# An antibody Fv against the strand and helix face of a bacterial endonuclease

The surface covered on this bacterial endonuclease combines strand, helix and loop, with aromatic and aliphatic side chains set among charged and polar ones. The binder is an antibody Fv, whose heavy chain (HC) meets the strand and part of the helical surface while its light chain (LC) lies along the helices. All structures and binding effects described here are model predictions, not experimental findings.

Target sequence: METEDCKGYIYILTTKDNNVLYIGSTVDLKRRLRQHKNGHTIFTHKYHLSKLVWYQEFASISNARIREKQMKKWNRQWKINIINKLNPHWTDLDL

Starting Fv: VH: QVQLQQPGAELVKPGASVKLSCKASGYTFTKYNMHWVKQRPGHGLEWIGEIALLLGATNYNEKIQKKATLTADKSSSTAFMQLSSLTSEDSAVYYCARTPGLDGMDVWGAGTTVTVSS VL: DILLTQSPAILSVSPGERVSFSCRASQSVDDMLHWYQQRTNGSPRLLIKYASELASGIPSRFSGSGSGTDFTLSINSVESEDIANYYCQQGLSVTDTFGSGTKLEIK

In silico complex, binder last:
Amino acid sequence: METEDCKGYIYILTTKDNNVLYIGSTVDLKRRLRQHKNGHTIFTHKYHLSKLVWYQEFASISNARIREKQMKKWNRQWKINIINKLNPHWTDLDL
Amino acid sequence: QVQLQQPGAELVKPGASVKLSCKASGYTFTKYNMHWVKQRPGHGLEWIGEIALLLGATNYNEKIQKKATLTADKSSSTAFMQLSSLTSEDSAVYYCARTPGLDGMDVWGAGTTVTVSS
Amino acid sequence: DILLTQSPAILSVSPGERVSFSCRASQSVDDMLHWYQQRTNGSPRLLIKYASELASGIPSRFSGSGSGTDFTLSINSVESEDIANYYCQQGLSVTDTFGSGTKLEIK
Repeated sequence: METEDCKGYIYILTTKDNNVLYIGSTVDLKRRLRQHKNGHTIFTHKYHLSKLVWYQEFASISNARIREKQMKKWNRQWKINIINKLNPHWTDLDL
Repeated sequence: QVQLQQPGAELVKPGASVKLSCKASGYTFTKYNMHWVKQRPGHGLEWIGEIALLLGATNYNEKIQKKATLTADKSSSTAFMQLSSLTSEDSAVYYCARTPGLDGMDVWGAGTTVTVSS
Repeated sequence: DILLTQSPAILSVSPGERVSFSCRASQSVDDMLHWYQQRTNGSPRLLIKYASELASGIPSRFSGSGSGTDFTLSINSVESEDIANYYCQQGLSVTDTFGSGTKLEIK
């Protein structure tokens, strides 16, 4: 990695009923997840998006943000596919 | 340096089982997923399955007869694939390969050649 | 499941020529397509990720393009060390899929 960027993460949150998917990116996944659970992010708090169902680390936060924007445009089935590959029961990863 | 170490060869009898190992070094084992890929002589690459080392979850290729069981030992940073009820069709090279998720498989083992012979 | 069709099965070119490999997906994979090189008796090596991003340590004579269903790997000046099989791969569907491969021969 030749970038001045630090590593980053993409993550997917969902509701208890798995009916809404939220994609985000961050340099500090544990801190960001705490912010979502504590209601410090208006959208995810309003919709009770606190269950972490997928994430991936990237060597560069810049690359993570590019992929986040791309994934936000994905149809719902593609998001379901990547979750189902390795978290088929949609268990809260609870970091 | 990042490495995946596999034994070079295994000779087994038809009907037997074999457990192939893939020992990882040079990186945080649980941050990556491990894939297993089969290649018969003169054939292309066939995906067998993957294991998420953080969760312990597995995902197998449902389009081929399931012969594989994927496991891992976090304390030794080793992934395993057990192949059961072996026939001559299972004679192949078996690779392990890691992925950081949606990225490609960026590190591959050298492969283990399994020969099923009576 | 997503089927990846590679063509042609064999490419035969002279050193220094430009060569292109084709991979066609049965349904869109966005840019979630990766390319691998496998030399005789070697393990696969990642060349291109996300259709066009050069993997670490890969020479700049390799490039990739495409999105959706049609993808191309190119070598702009083939060298003898490039004799190998080349595979495309996608991991967007639940089952990962490899293409059938294209063999590159020199001369």

Numbering is sequential along each chain and follows no antibody scheme. Binder residues carry HC or LC, and residues without a chain label belong to the target. Each variant is made from, and compared with, the best design so far, called the parent.

## The strand at Gln56 and the neighboring helices

The first variant combines HC p.Leu54Gln, HC p.Leu102Ile and LC p.Asp31Ser. HC Leu54 grazes Tyr55, HC Leu102 lies against Trp54, Gln56 and Ile82, and LC Asp31 forms a salt bridge with Arg67 and a hydrogen bond with Gln70. The variant is a much poorer predicted binder. HC Ile102 keeps a backbone hydrogen bond to Gln56 but loses the packing, perhaps because it branches closer to the backbone. HC Gln54 and LC Ser31 make only marginal contact, and LC Asp30 loses its bond to Gln70. LC Glu53 takes over Arg67, apparently without making up the loss.

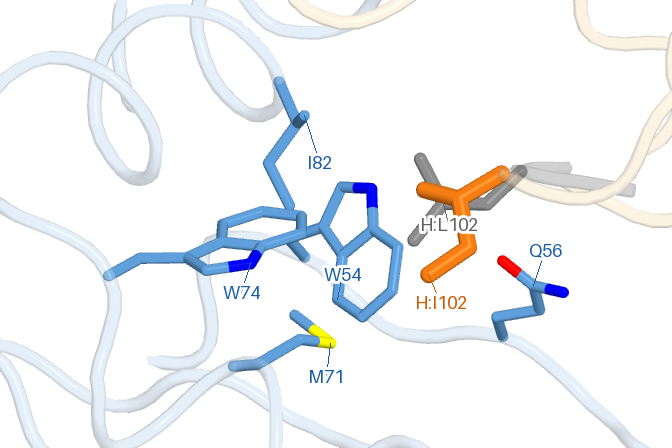
HC p.Leu102Ile near Trp54, Gln56, Met71, Trp74 and Ile82, with the old side chain gray, the new one orange and target residues blue. Only one of the repeated predictions is pictured each time, with dashes for its possible hydrogen bonds; the text counts only contacts that most of the models share.

LC p.Asp31Gln and LC p.Asp96Trp replace the salt-bridge partners of Arg67 and Lys85, respectively. Together they are predicted to impair binding severely. LC Gln31 still bonds to Gln70, but LC Asp30 no longer does, and LC Ser28 leaves Trp78. LC Trp96 rests against Lys85, so exchanging a countercharge for a bulky ring may account for part of the loss.

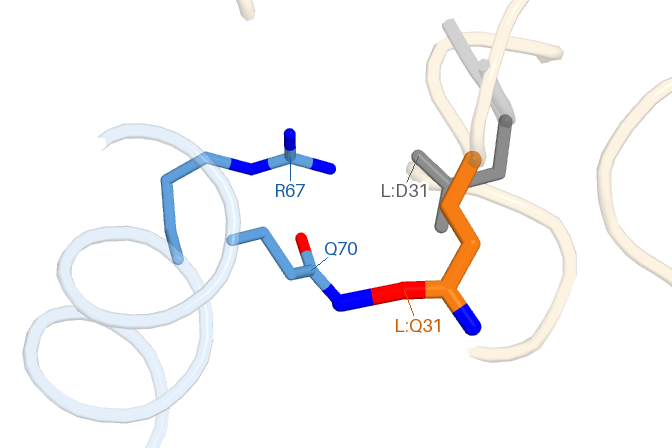
LC p.Asp31Gln beside Arg67 and Gln70.

HC p.Leu54Tyr enlarges the residue that skims Tyr55, while HC p.Asp103Leu removes a hydrogen-bond partner of Gln56. This variant is a poorer predicted binder. HC Tyr54 reaches Leu95, and HC Leu103 finds no lasting contact. A greasy side chain may be ill suited to position 103, although the mutations are not separated.

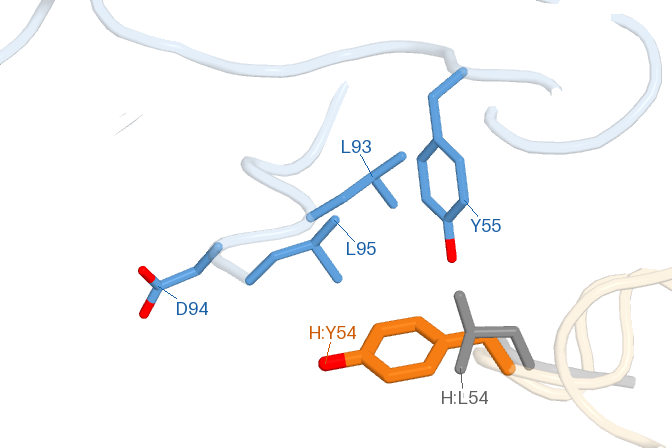
HC p.Leu54Tyr with Tyr55, Leu93, Asp94 and Leu95.

HC p.Met105Ile alters a residue with no persistent target contact, and LC p.Ser28Asp one that lies against Trp78. The pair is predicted to improve binding, and both mutations enter the parent. HC Ile105 remains off the target, LC Asp28 stays on Trp78, and HC Pro100 loses a backbone bond to Gln56. These contacts do not explain the gain, though an indirect effect on the shape of CDR-H3 is possible.

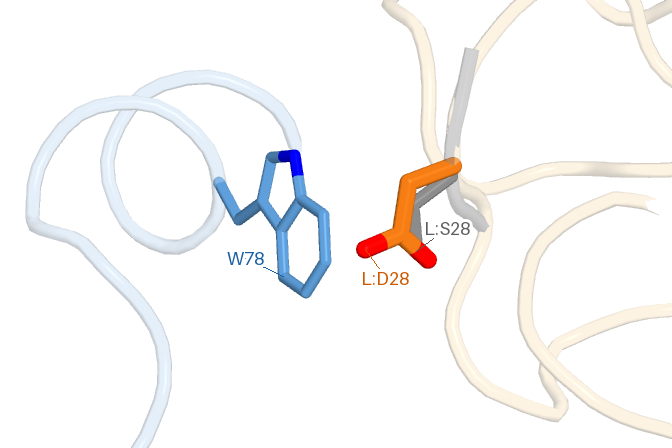
LC p.Ser28Asp beside Trp78.

HC p.Leu102Phe changes a side chain that now sits among Trp54, Gln56, Met71 and Trp74. The result is a poorer predicted binder. The ring touches Trp54, Met71 and Ile82 and the backbone bond to Gln56 survives, but packing with Gln56 and Trp74 is lost. This single mutation suggests that the site selects for shape as well as hydrophobicity.

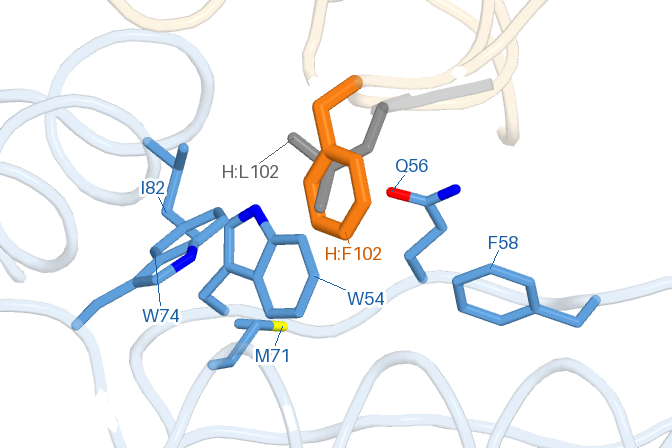
HC p.Leu102Phe among Trp54, Gln56, Phe58, Met71, Trp74 and Ile82.

## The Leu93 loop and the flanks of CDR-H3

HC p.Leu55Glu, HC p.Asp103Tyr and LC p.Glu53Tyr come together. In the parent, HC Leu55 covers Asn87 and Leu93, HC Asp103 bonds to Gln56, and LC Glu53 brushes Arg67. The combination is a far poorer predicted binder, and its position on the target cannot be modelled reliably. A carboxylate against nonpolar Leu93 is one plausible cause.

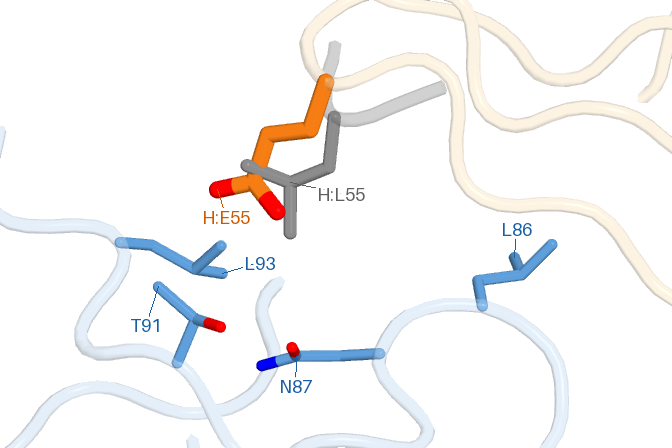
HC p.Leu55Glu, laid onto the parent's pose, with Leu86, Asn87, Thr91 and Leu93.

HC p.Asp103Tyr is next paired with LC p.Asp28Ser, changing residues that contact Gln56 and Trp78, respectively. They are predicted to impair binding. HC Tyr103 trades the hydrogen bond for contact with Phe58, LC Ser28 remains on Trp78, and HC Leu54 replaces HC Asn33 against Leu86. As with leucine, a larger and less polar residue at HC 103 accompanies a loss, hinting that a small polar one fits better.

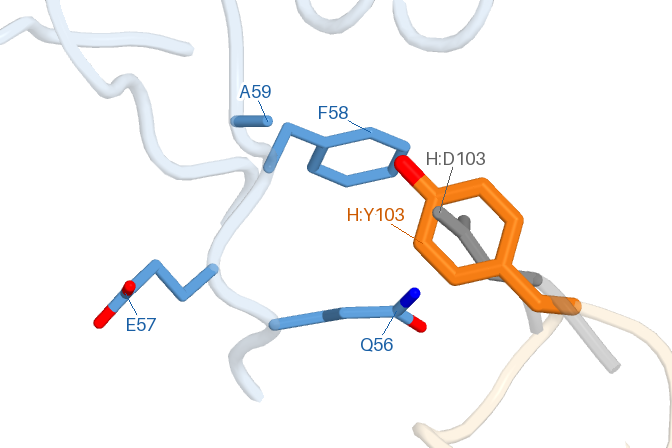
HC p.Asp103Tyr alongside Gln56, Glu57, Phe58 and Ala59.

HC p.Leu102Pro, LC p.Asp28Ile and LC p.Leu92Trp all affect contacts with tryptophans: HC Leu102 touches Trp54 and Trp74, LC Asp28 touches Trp78, and LC Leu92 spans Trp74 and Trp78. The variant is a much poorer predicted binder, with no dependable bound arrangement. Proline lacks a backbone NH and could disrupt bonding to Gln56, while an indole at LC 92 might crowd the target's rings.

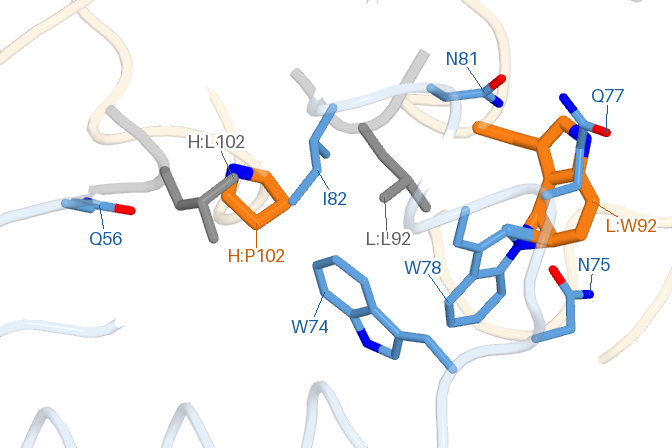
HC p.Leu102Pro and LC p.Leu92Trp with Gln56, Trp74, Asn75, Gln77, Trp78, Asn81 and Ile82.

HC p.Gly101Thr adds a side chain where glycine only skirts Gln56. Predicted binding is about the same, and the parent is retained. HC Thr101 makes a backbone bond to Gln56 as the bond from HC Asp103 disappears, so one may offset the other.

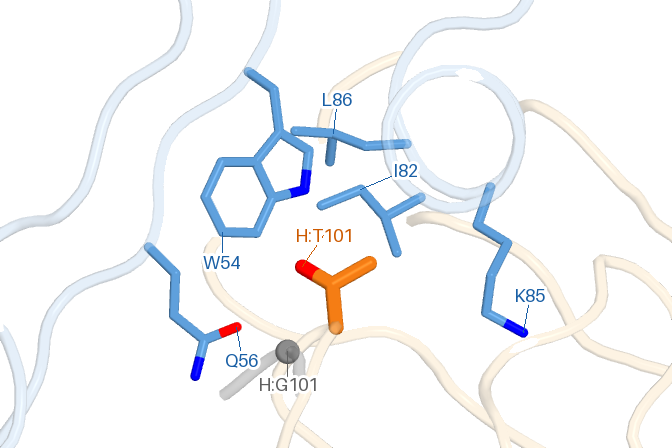
HC p.Gly101Thr with Trp54, Gln56, Ile82, Lys85 and Leu86.

## Trp74, Trp78 and the strand at Glu57

LC p.Asp28Asn neutralizes the side chain resting on Trp78. It leaves predicted binding essentially unchanged. LC Asn28 keeps the contact, which suggests that negative charge is unnecessary here.

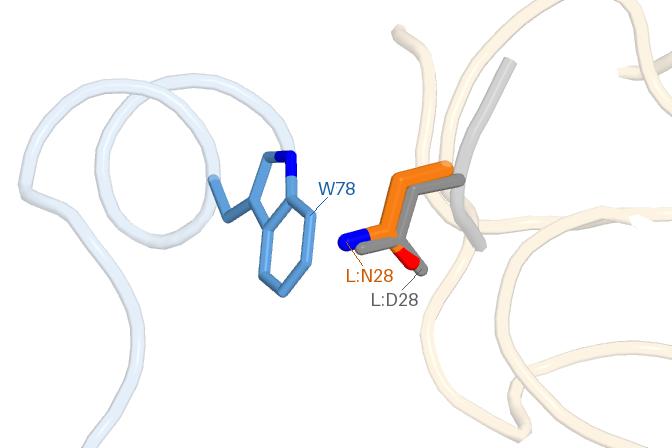
LC p.Asp28Asn beside Trp78.

HC p.Gly101Thr returns with HC p.Leu102Lys and LC p.Asp28Leu, altering the glycine near Gln56, the leucine between Trp54 and Trp74, and the aspartate on Trp78. The set is predicted to impair binding greatly, and no trustworthy complex emerges. Since threonine alone is tolerated, suspicion falls on the other mutations, especially a lysine charge in a largely nonpolar site.

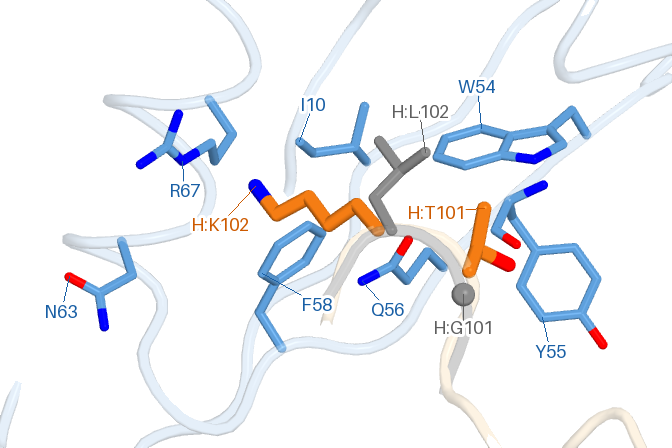
HC p.Leu102Lys and HC p.Gly101Thr, laid onto the parent's pose, with Ile10, Trp54, Tyr55, Gln56, Phe58, Asn63 and Arg67.

LC p.Leu92Ile and LC p.Ser93Glu change the leucine spanning Trp74 and Trp78 and a serine in slight contact with Asn81 and Lys85. The variant is a comparable predicted binder and is not kept. LC Ile92 retains both tryptophans and bonds through its backbone to Asn81, while the LC Glu93 backbone bonds to Lys85. LC Asp28 leaves Trp78, which may help cancel these gains.

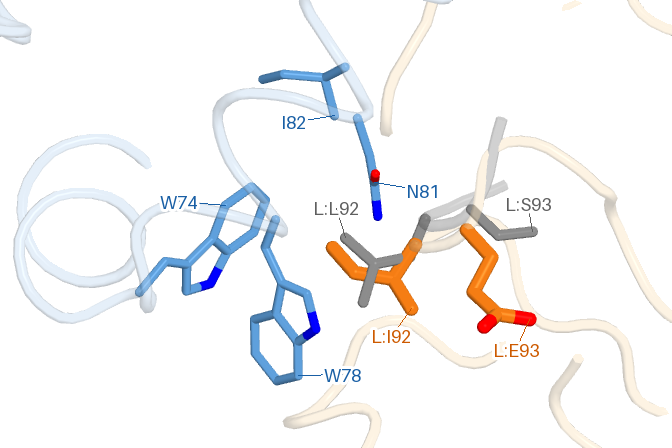
LC p.Leu92Ile and LC p.Ser93Glu with Trp74, Trp78, Asn81 and Ile82.

HC p.Pro100Gln replaces a proline in only glancing contact with Gln56. This variant is a better predicted binder and becomes the parent. HC Gln100 lies along Gln56 and Glu57 and hydrogen bonds to the Glu57 backbone, while HC Leu54 settles on Leu86 and Leu93 and HC Asn33 leaves Leu86. The gain belongs to this one mutation, probably because a long amide side chain can reach a strand backbone group that proline cannot.

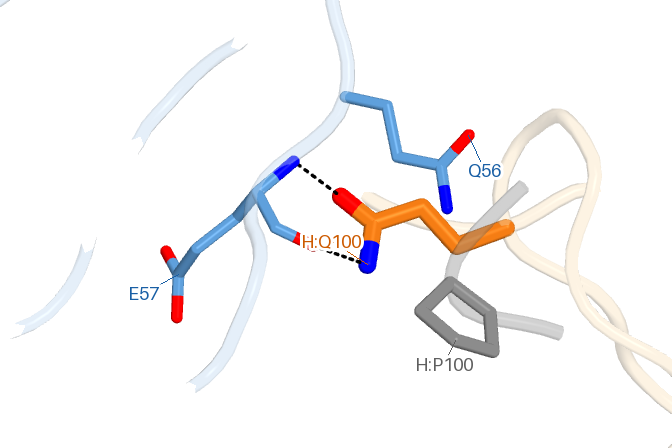
HC p.Pro100Gln beside Gln56 and Glu57.

LC p.Asp28Ser and LC p.Met32Ile alter neighbors of Trp78 and Trp74, respectively. Little change in binding is predicted, so the parent stands. Both contacts persist, suggesting that either substitution is accommodated. HC Asp103 again loses its bond to Gln56 without evident cost, so that bond alone is unlikely to explain the earlier losses.

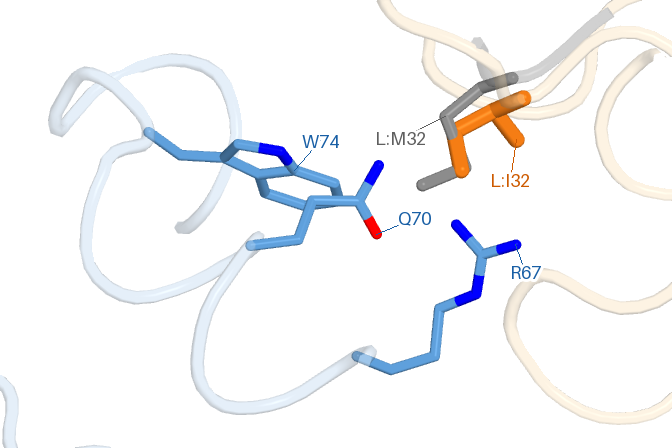
LC p.Met32Ile with Arg67, Gln70 and Trp74.

At the same positions on Trp78 and Trp74, another variant carries LC p.Asp28Met and LC p.Met32Asp. It is a far poorer predicted binder whose placement is uncertain. Aspartate at LC 32 would put charge against an indole and beside LC Asp30 and LC Asp31, a likely penalty. The methionine cannot be excluded, however, since isoleucine and leucine at LC 28 also occur in heavily impaired variants.

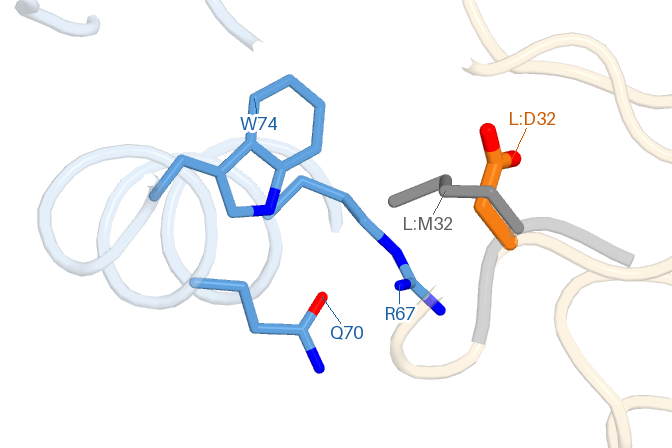
LC p.Met32Asp with Arg67, Gln70 and Trp74.

## The helical sites at Lys85 and Gln70

HC p.Ala52Gly, LC p.Met32Ile and LC p.Gly91Asn act on an alanine against Leu86, the methionine against Trp74 and a glycine at the fringe of Lys85. The combination is predicted to improve binding, and all three are carried forward. LC Asn91 gains a backbone bond to Lys85, and LC Ile32 stays on Trp74. HC Gly52 scarcely reaches Leu86, but HC Asn33 and HC Glu50 close in on it as HC Leu54 withdraws. The new bond and the repacking may both contribute, and no mutation can be credited alone.

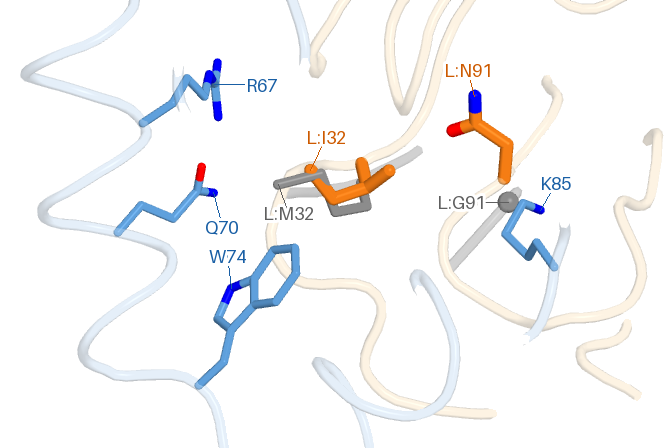
LC p.Met32Ile and LC p.Gly91Asn with Arg67, Gln70, Trp74 and Lys85.

LC p.Asp31Asn removes the charge from the residue that pairs with Arg67 and bonds to Gln70. The variant is a similar predicted binder and is not adopted. LC Asn31 keeps the Gln70 bond without the salt bridge. The earlier losses with serine and glutamine may therefore reflect side-chain length or their accompanying mutations more than charge.

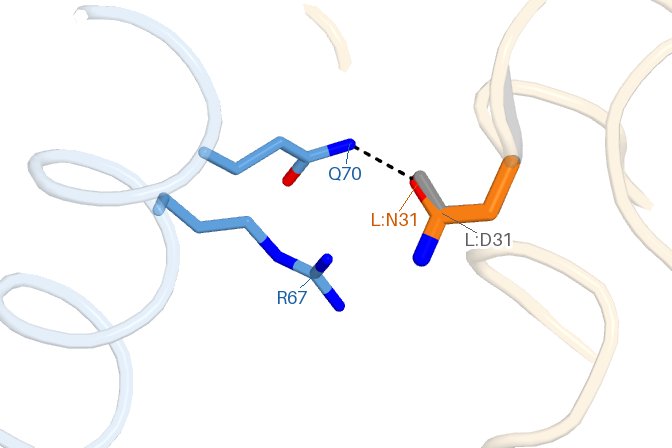
LC p.Asp31Asn beside Arg67 and Gln70.

LC p.Val94Thr puts a hydroxyl on the side chain lying against Asn81. Predicted binding holds roughly steady, and the parent keeps valine. LC Thr94 touches Asn81 and also Lys85, and its valine-like shape probably explains the tolerance.

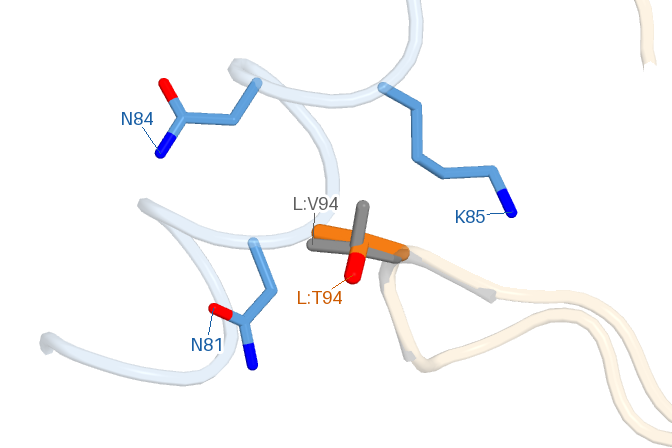
LC p.Val94Thr with Asn81, Asn84 and Lys85.

## The interface as a whole

The best design carries HC p.Ala52Gly, p.Pro100Gln and p.Met105Ile with LC p.Ser28Asp, p.Met32Ile and p.Gly91Asn. It is a much better predicted binder than the starting Fv, and its interface is modelled with confidence.

Final Fv: VH: QVQLQQPGAELVKPGASVKLSCKASGYTFTKYNMHWVKQRPGHGLEWIGEIGLLLGATNYNEKIQKKATLTADKSSSTAFMQLSSLTSEDSAVYYCARTQGLDGIDVWGAGTTVTVSS VL: DILLTQSPAILSVSPGERVSFSCRASQDVDDILHWYQQRTNGSPRLLIKYASELASGIPSRFSGSGSGTDFTLSINSVESEDIANYYCQQNLSVTDTFGSGTKLEIK

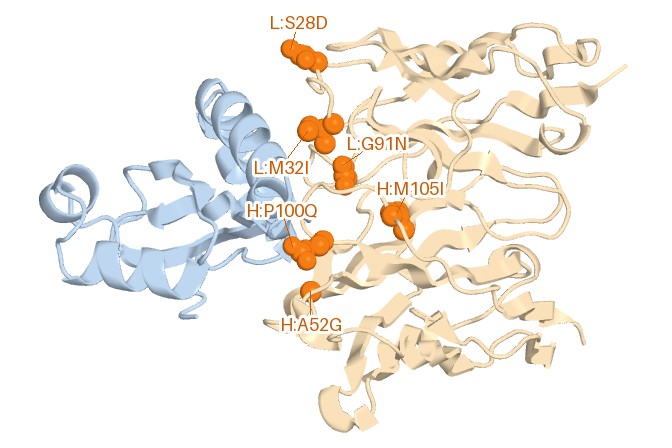
The final complex, with the target pale blue, the binder pale orange and side chains that differ from the start as orange spheres.

Along the target's strand, the predictions favor glutamine at HC 100 to bond with the Glu57 backbone, and leucine at HC 102 to fit among Trp54, Trp74 and Ile82 while its backbone bonds to Gln56. These preferences have the most direct support, since each position is tested by a single mutation.

Around Trp74 and Trp78, they favor medium-sized nonpolar residues at LC 32 and LC 92 and a small polar one at LC 28. Gln70 is served by LC Asp30 and by aspartate or asparagine at LC 31, with the Arg67 salt bridge apparently dispensable. Lys85 is held by the carboxylates of HC Glu50 and LC Asp96 and by backbone bonds from LC 91 and LC 93, while HC Leu54 and HC Leu55 give Leu93 a nonpolar cover.

The predictions argue against phenylalanine at HC 102. Less certainly, because the evidence comes from combined mutations, they disfavor isoleucine, proline or lysine there, charge at HC 55 or LC 32, large hydrophobic residues at HC 103 or LC 28, and tryptophan at LC 92 or LC 96.